# Mutations in a minibinder directed at a type III secretion chaperone

The target was a type III secretion system chaperone from Thalassomonas, represented by a sequence that may be a single domain. The site comprised an exposed strand, the sheet beside it and the surrounding loops.

Target sequence: MTEHTTHLQAWLNEMGRQQGTNFTLDEQGRCFIKANDETSLCLFGIAGSDHFYINVELIEVPVTAAENLFKCALSLNLFQQETRGATIAFDDQANMLMLCYSGSYESNSFQDFSNVLNNMIDLTASLKPQLQESLSDHAQGSAPLQETAPFMHEGGLRL

Starting binder, 63 residues: MSFFVLNISEEEFRRNAERWAREAARMLGEDPEGIEVVEIRREGDQLIAYFNDGSTLIAALRR

Co-folded model of the target and the binder:
Amino acid sequence: MTEHTTHLQAWLNEMGRQQGTNFTLDEQGRCFIKANDETSLCLFGIAGSDHFYINVELIEVPVTAAENLFKCALSLNLFQQETRGATIAFDDQANMLMLCYSGSYESNSFQDFSNVLNNMIDLTASLKPQLQESLSDHAQGSAPLQETAPFMHEGGLRL
Amino acid sequence: MSFFVLNISEEEFRRNAERWAREAARMLGEDPEGIEVVEIRREGDQLIAYFNDGSTLIAALRR
Repeated sequence: MTEHTTHLQAWLNEMGRQQGTNFTLDEQGRCFIKANDETSLCLFGIAGSDHFYINVELIEVPVTAAENLFKCALSLNLFQQETRGATIAFDDQANMLMLCYSGSYESNSFQDFSNVLNNMIDLTASLKPQLQESLSDHAQGSAPLQETAPFMHEGGLRL
Repeated sequence: MSFFVLNISEEEFRRNAERWAREAARMLGEDPEGIEVVEIRREGDQLIAYFNDGSTLIAALRR
């Protein structure tokens, strides 16, 4: 057990108190959380690192049109909107685009950690439609479609 | 190894536990193939699914 893994576990203990469960890190310092039906994330620490890490699942890379998807992801990385330091990355083993963040334990309070996590969940909800739209550009051209339904559910985890 | 699920009913958890364990495995770089639920058991305030690979999925139930 390292000092840094203990720090992340302490934050998880406080979050668990708020959520009614006992989050635990595995032997590799990871904690998988399905925050709601649409959002899966992993929180982790690394032995010897004074940083914590958050990865949130975005979209599986399809067999076709992957080039458009990757171009869209790279373009979105240039225009950070609401999360400092978050990056869209490709996990080759999972064949998945991920939203990734790292921060130092010293620079972040629990409230900062909680805010980042919620911001990433919200950002994921914004990014997924844009990434999915890039998959259809070649097939259809620009057929504007606007759904006016106000029933948008926010992301699940409320810290 | 334990995985966690939030904001779920018992019925939804029982229907989806196996799929969600496979999703967790994929995200963690583990092999999702062949993961099967062995037992789902209530332990205190939690519902816990046990899988054939020794992992667990834990839900704090919404009532």

In the starting model, the binder's first strand paired with the target through backbone hydrogen bonds to target F32 and K34. The binder's first helix lay across the target's sheet, and binder Q46 reached target T21. All structures and effects on binding were computed, and none was measured. In each round, a script mutated the best design so far, and the variant was compared with that design.

## Round 1: F4I

With F4I, predicted affinity was much lower. Binder F4, in the first strand, had rested against target N22, F23 and C31 while its backbone bonded to target F32 and K34. Isoleucine only grazed target F23 and I33, and the strand pairing at this position disappeared. A shorter, branched side chain probably could not replace the broad face of the ring. The starting design was retained.

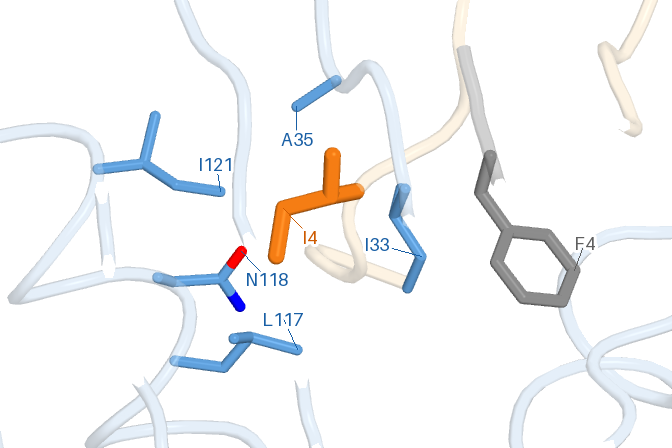
F4I, with the old binder laid onto the new pose, the old side chain in gray, the new one in orange and target residues including I33, A35 and I121 in blue. The close-ups each come from a single predicted structure, whose polar contacts are dashed; the text goes by what most predictions agree on, which may be fewer bonds.

## Round 2: L6F, A24K and R26K

The combination of L6F, A24K and R26K came out far behind in the prediction. Binder F6 touched the same target residues as the leucine had (Q19, F23, I33 and A35) but lacked its backbone bonding to target K34. In the binder's helix, K24 stayed against target F32, while K26 traded contact with target A94 for a salt bridge to target E60. Weaker strand pairing may have contributed, although no single mutation could be blamed. All three were discarded.

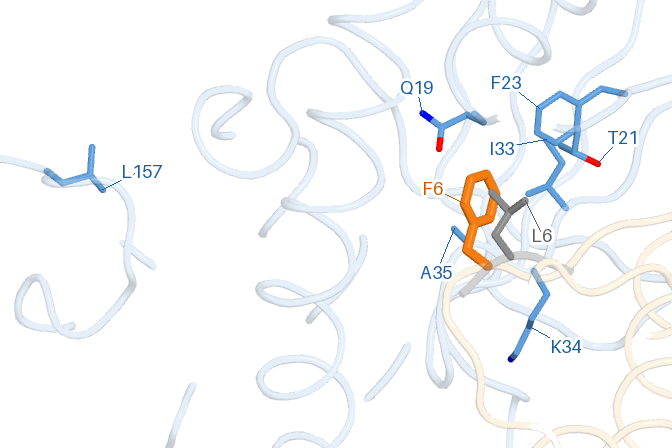
L6F beside target Q19, F23, I33, K34 and A35.

## Round 3: F4N

F4N was predicted to bind much worse and was not kept. Asparagine preserved the backbone pairing and the contact with target F23, and it added hydrogen bonds to target T21 and the backbone of target N22. It no longer reached target C31, however. The new polar bonds apparently did not compensate for the loss of buried aromatic surface.

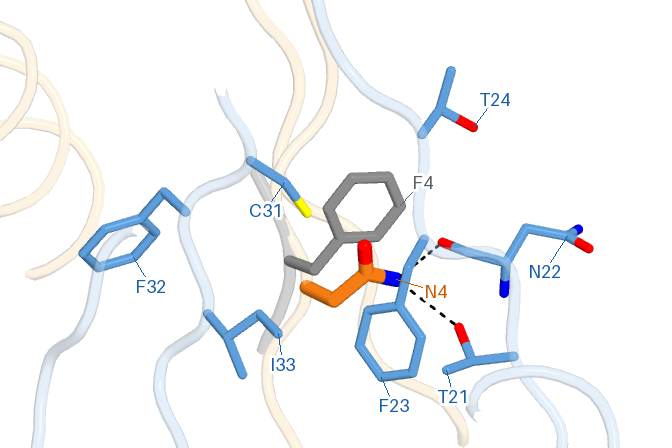
F4N among target T21, N22, F23, C31 and F32.

## Round 4: E23K and M27Y

Together, E23K and M27Y were computed to be strongly unfavorable. Reversing the charge at binder position 23 replaced a salt bridge to target K34 with one to target E57. Binder M27 had nestled among target F32, S40, L41, C42, N55, V56 and M98, whereas tyrosine lay against target F32 and A94 and hydrogen-bonded to target E57. The binder's links to target R30 also vanished. The rigid ring may have fitted poorly where flexible methionine had settled, but the two effects were not separated. Neither mutation was kept.

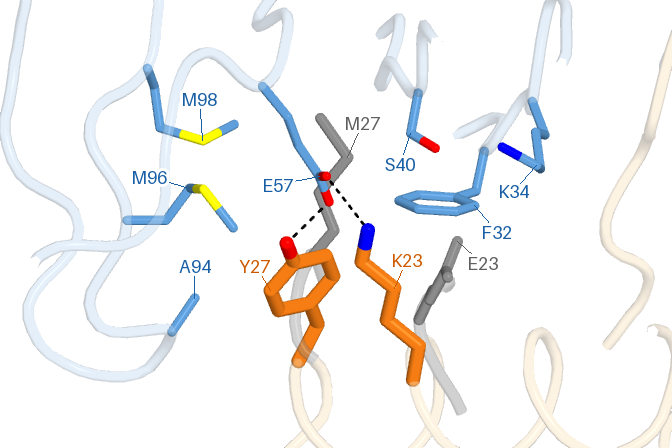
M27Y and E23K near target F32, K34, S40, E57, A94 and M98.

## Round 5: F4M

Predicted binding was sharply reduced by F4M. Methionine maintained the strand pairing and touched target T21, N22 and F23, but it gave up phenylalanine's contact with target C31. Salt bridges gained elsewhere, to target D37 and E57, did not make up the difference. Hydrophobicity alone thus seemed insufficient here, and the ring's shape probably mattered. The starting design remained the best design so far.

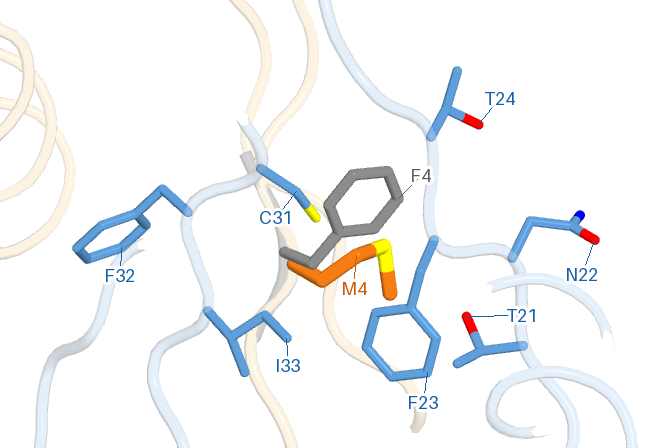
F4M with target T21, N22, F23 and C31.

## Round 6: F3L, R19Q and L28P

The variant carrying F3L, R19Q and L28P fell far behind in the prediction, and its position on the target could not be reliably modelled. Previously, binder F3 had leaned on target F32, and binder R19 had only skimmed target D37. Binder L28 had contacted target R30 and C42, with a backbone hydrogen bond to the former. Proline could have distorted the end of the helix, though the other mutations may also have contributed. The set was dropped.

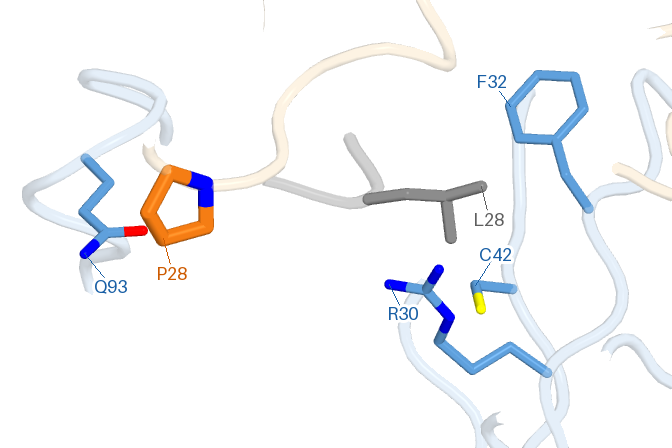
L28P laid onto the earlier design's pose, near target R30, F32 and C42.

## Round 7: L6V

L6V improved predicted binding. Valine gave up leucine's contacts with target Q19 and I33 but retained those with target F23 and A35, along with the backbone bonding to target K34. Elsewhere, binder R19 formed a salt bridge with target D37 while approaching the like-charged target K34. The contacts did not clearly explain the gain, but valine favors strand conformations and may have seated this segment better. This variant became the best design so far.

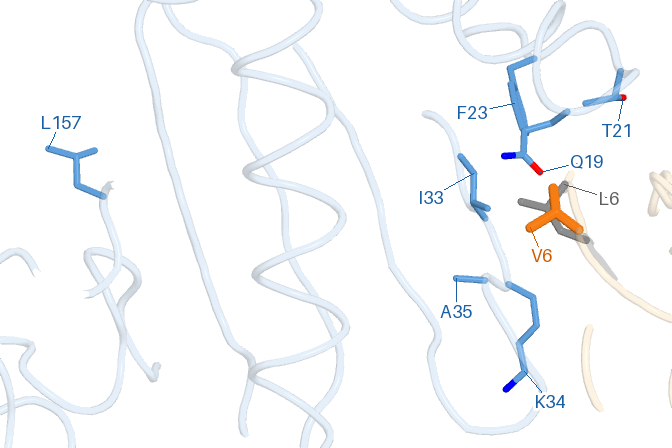
L6V next to target Q19, F23, I33, K34 and A35.

## Round 8: V6A and A24L

Predicted affinity was far lower with V6A and A24L, and no dependable binding arrangement emerged. Binder V6 had covered target F23 and A35, while binder A24 had sat against target F32. Alanine may have left the first spot underfilled, leucine may have crowded the second, or both. The pair was not carried forward.

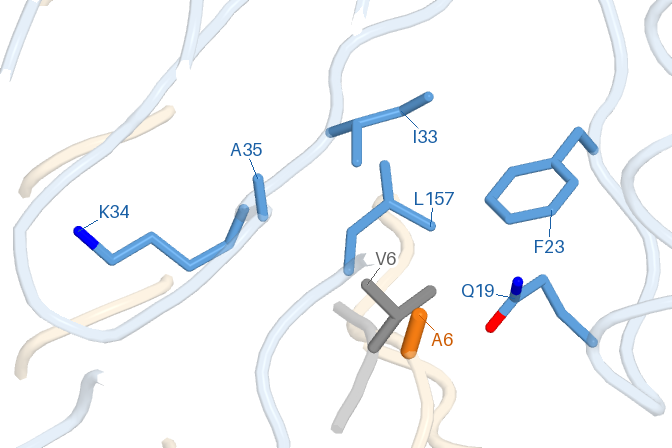
V6A alongside target F23, I33, K34 and A35.

## Round 9: R19K

R19K left predicted binding essentially unchanged. The arginine, on the binder's helix, had paired with target D37 but also lay close to the positive charge of target K34. Lysine made no persistent contact with the target. Losing an attraction and a repulsion together may have roughly cancelled out. Arginine was retained.

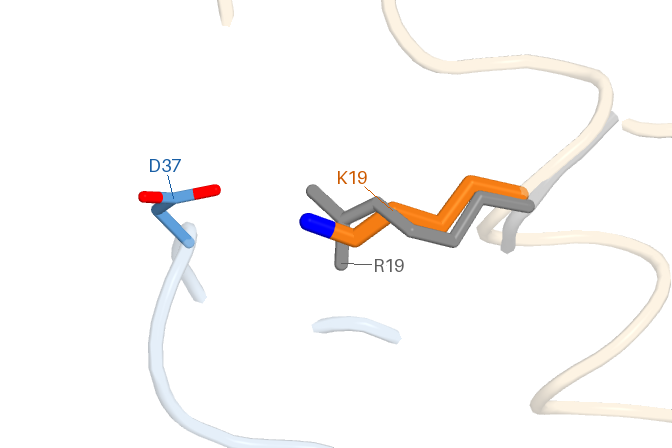
R19K and target D37.

## Round 10: A60M

A60M was computed to be highly unfavorable. Binder A60, in the fourth strand, had touched target T21, and methionine extended this contact to target G20. The contacts alone did not account for the penalty. One possibility was that the target's loop lay too close to accommodate a long side chain comfortably. Alanine stayed.

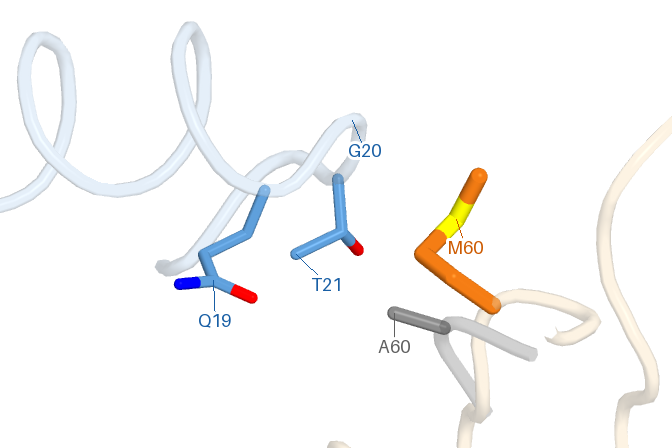
A60M facing target Q19, G20 and T21.

## Round 11: F4D

The F4D variant was predicted to bind far worse, and its placement on the target was uncertain. Phenylalanine had lain against target N22, F23, T24 and C31. Aspartate removed the ring and offered a charge to an uncharged patch, where shedding water would probably be costly. Like the earlier substitutions here, it was rejected.

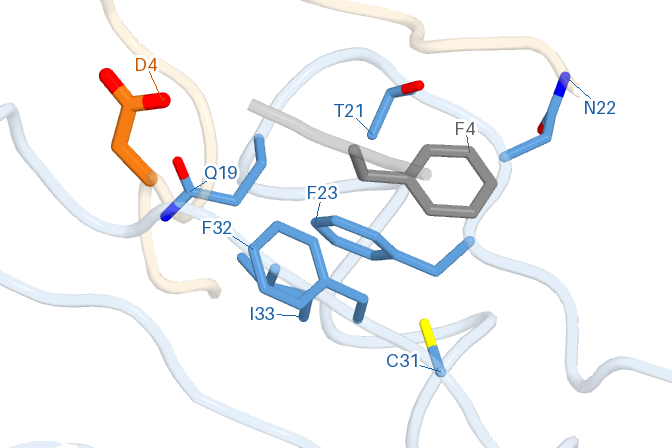
F4D laid onto the earlier design's pose, with target N22, F23, C31 and F32.

## Round 12: V5N, V6D and W20E

Combining V5N, V6D and W20E greatly reduced predicted binding and produced no credible model of the complex. Binder V5 and W20 had both contacted target K34, and binder V6 had met target F23 and A35. The mutations stripped away nonpolar surface and put two poor strand formers into the pairing strand. Their individual effects were unresolved, and none was kept.

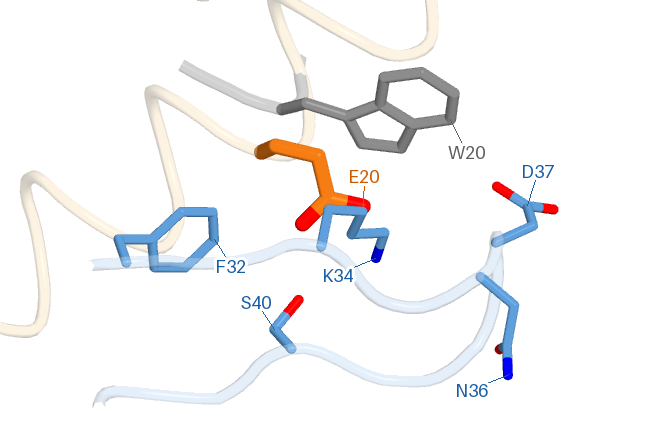
W20E laid onto the earlier design's pose, near target F32, K34 and D37.

## Round 13: F3Y and Q46N

F3Y with Q46N came out ahead in the prediction. Tyrosine preserved the aromatic contact with target F32. In the binder's third strand, asparagine kept glutamine's hydrogen bond to target T21, fitted against that residue and added a bond to the backbone of target G20. The shorter amide may have suited this loop better, but neither mutation was tested alone. Both entered the best design so far.

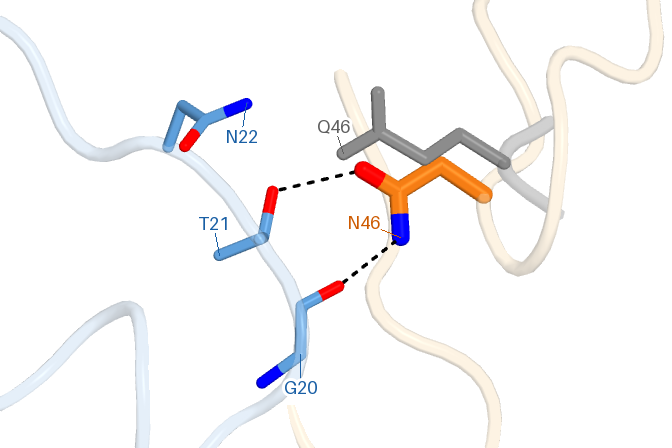
Q46N beside target G20, T21 and N22.

## Round 14: M1R and A60L

With M1R and A60L, predicted affinity was lower. Binder M1 had touched target D26, whereas arginine sat near the like-charged target R30. Leucine at binder position 60 contacted target Q19 and G20 in place of T21, and binder W20 lost a hydrogen bond to target D37. Charge repulsion, crowding of the kind suspected for A60M, or both could have been responsible. Both mutations were set aside.

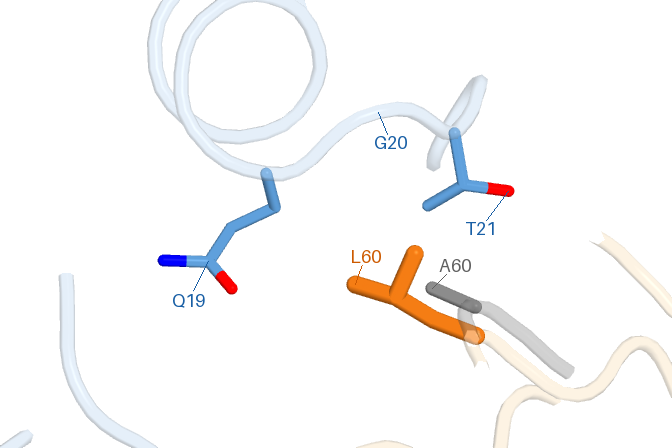
A60L against target Q19, G20 and T21.

## Round 15: S2T, W20Y and I48V

The variant with S2T, W20Y and I48V was predicted to bind better. Like tryptophan, tyrosine lay against target K34 and D37 and hydrogen-bonded to the latter. Binder S2 had brushed target T24, but neither T2 nor the residue at position 48, old or new, engaged the target consistently. Binder R26 gained a salt bridge to target E60 and binder M27 regained contact with target M98, while binder E30 lost its bridge to target R30. The gain could not be assigned to one mutation, and all three were carried forward.

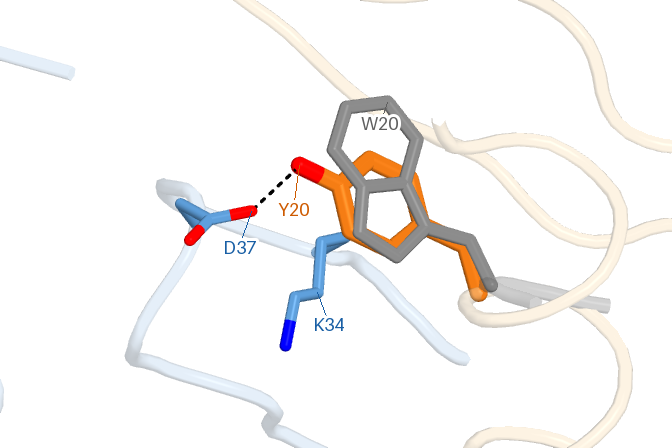
W20Y with target K34 and D37.

## Round 16: E30A and R63A

E30A and R63A were computed to be about neutral. Both sat in binder loops, E30 making only glancing contact with target R30, and R63 with target Q18, Q19 and G20. Neither alanine maintained a contact, suggesting that these peripheral charges had contributed little. The best design so far was unchanged.

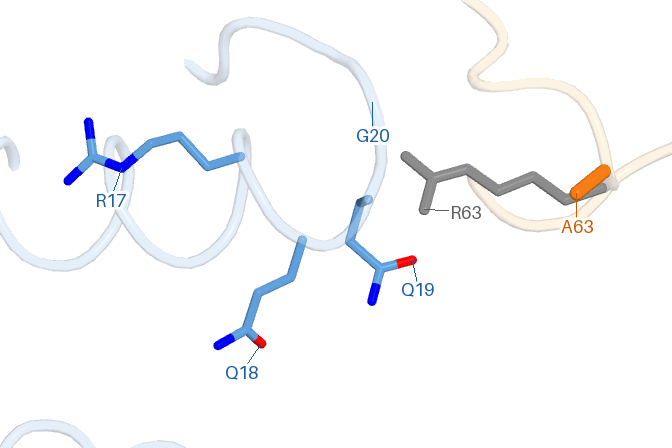
R63A near target Q18, Q19 and G20.

## Round 17: Y20Q

Y20Q lowered predicted affinity greatly, and the binder could no longer be placed with confidence. Tyrosine had supplied both a ring against target K34 and D37 and a hydrogen bond to the aspartate. Glutamine can form hydrogen bonds but lacks the flat surface shared by tyrosine and tryptophan, which was probably the important feature. Tyrosine was kept.

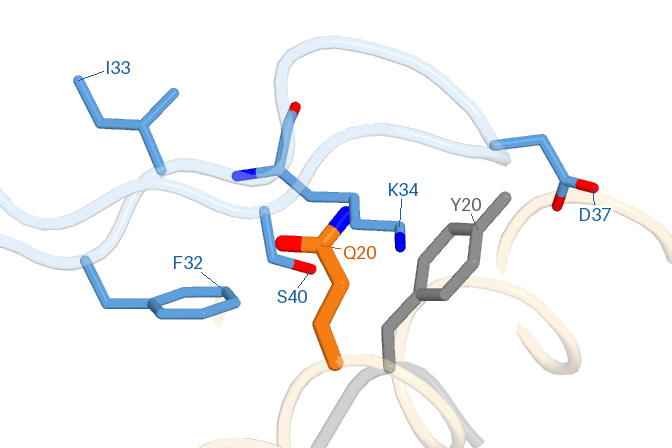
Y20Q laid onto the earlier design's pose, near target F32, K34 and D37.

## Round 18: L28E

Predicted binding was about the same with L28E. Glutamate exchanged leucine's contact with target C42 and backbone bond to target R30 for a salt bridge to that arginine and contact with target F32. It also approached the negatively charged target D26, and binder R26 lost its bridge to target E60. Gains and losses appeared to balance, and leucine was retained.

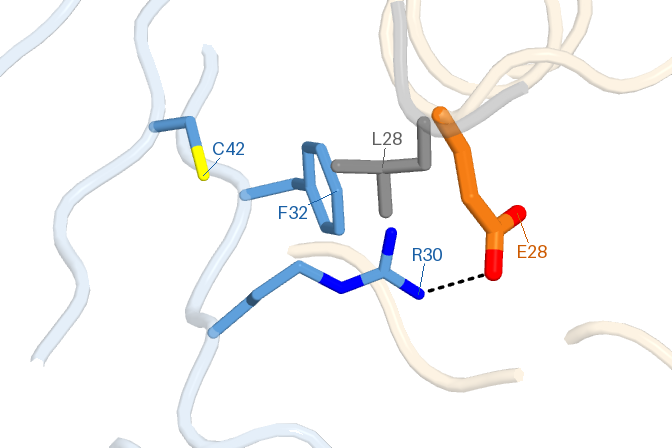
L28E among target R30, F32 and C42.

## Round 19: V5E and M27V

V5E and M27V together came out far behind in the prediction, with no trustworthy bound model. Binder V5 had rested on target K34, and binder M27 had reached target F32, S40, L41, C42, N55, E57 and M98. Valine was probably too short to fill that pocket, although the glutamate could also have destabilized the strand. Neither was adopted.

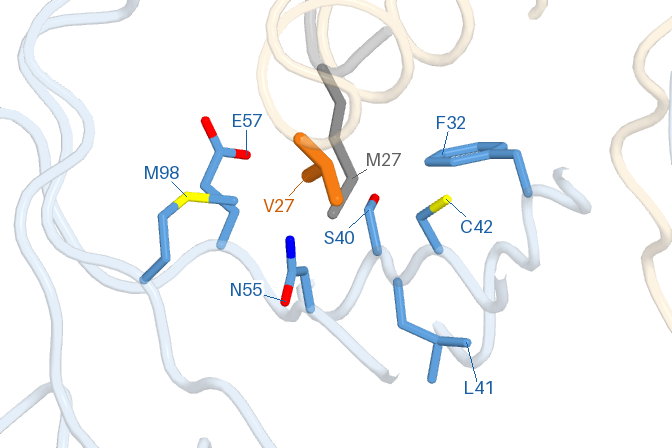
M27V with target F32, S40, C42, N55, E57 and M98.

## The final design

The best design overall came from round 15 and carried S2T, F3Y, L6V, W20Y, Q46N and I48V. Its predicted affinity was much higher than that of the starting design, and its interface was modelled with confidence.

Final sequence: MTYFVVNISEEEFRRNAERYAREAARMLGEDPEGIEVVEIRREGDNLVAYFNDGSTLIAALRR

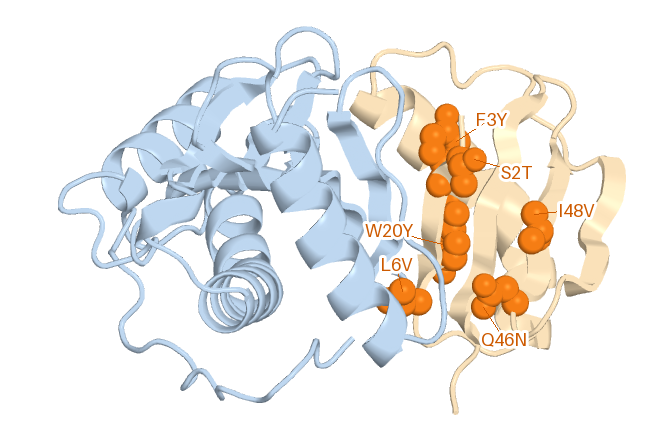
The final complex, with the target in pale blue, the binder in pale orange and side chains that differ from the start as orange spheres.

## What the predictions favored

The predictions favored a binder strand paired with target F32 and K34, presenting phenylalanine at position 4 toward target F23 and C31. Branched, flexible, polar and charged replacements there were all strongly disfavored. At binder position 6, compact valine against target F23 and A35 was preferred to leucine.

On the binder's helix, position 20 called for an aromatic residue able to cover target K34 and hydrogen-bond to target D37. Methionine at position 27 filled the pocket around target F32, C42 and M98, and binder E23 paired with target K34, though these two positions were changed only in combinations. Near target G20 and T21, the predictions favored a small residue at binder position 60 and, less certainly, asparagine at position 46.

The changes to avoid were removing the ring at binder position 4 or 20, adding bulk at position 60 and, probably, making the pairing strand polar or placing proline at position 28. Individual changes at binder positions 19 and 28 and the paired change at 30 and 63 showed that some peripheral charges could vary with little predicted effect, and new salt bridges did not offset lost core contacts.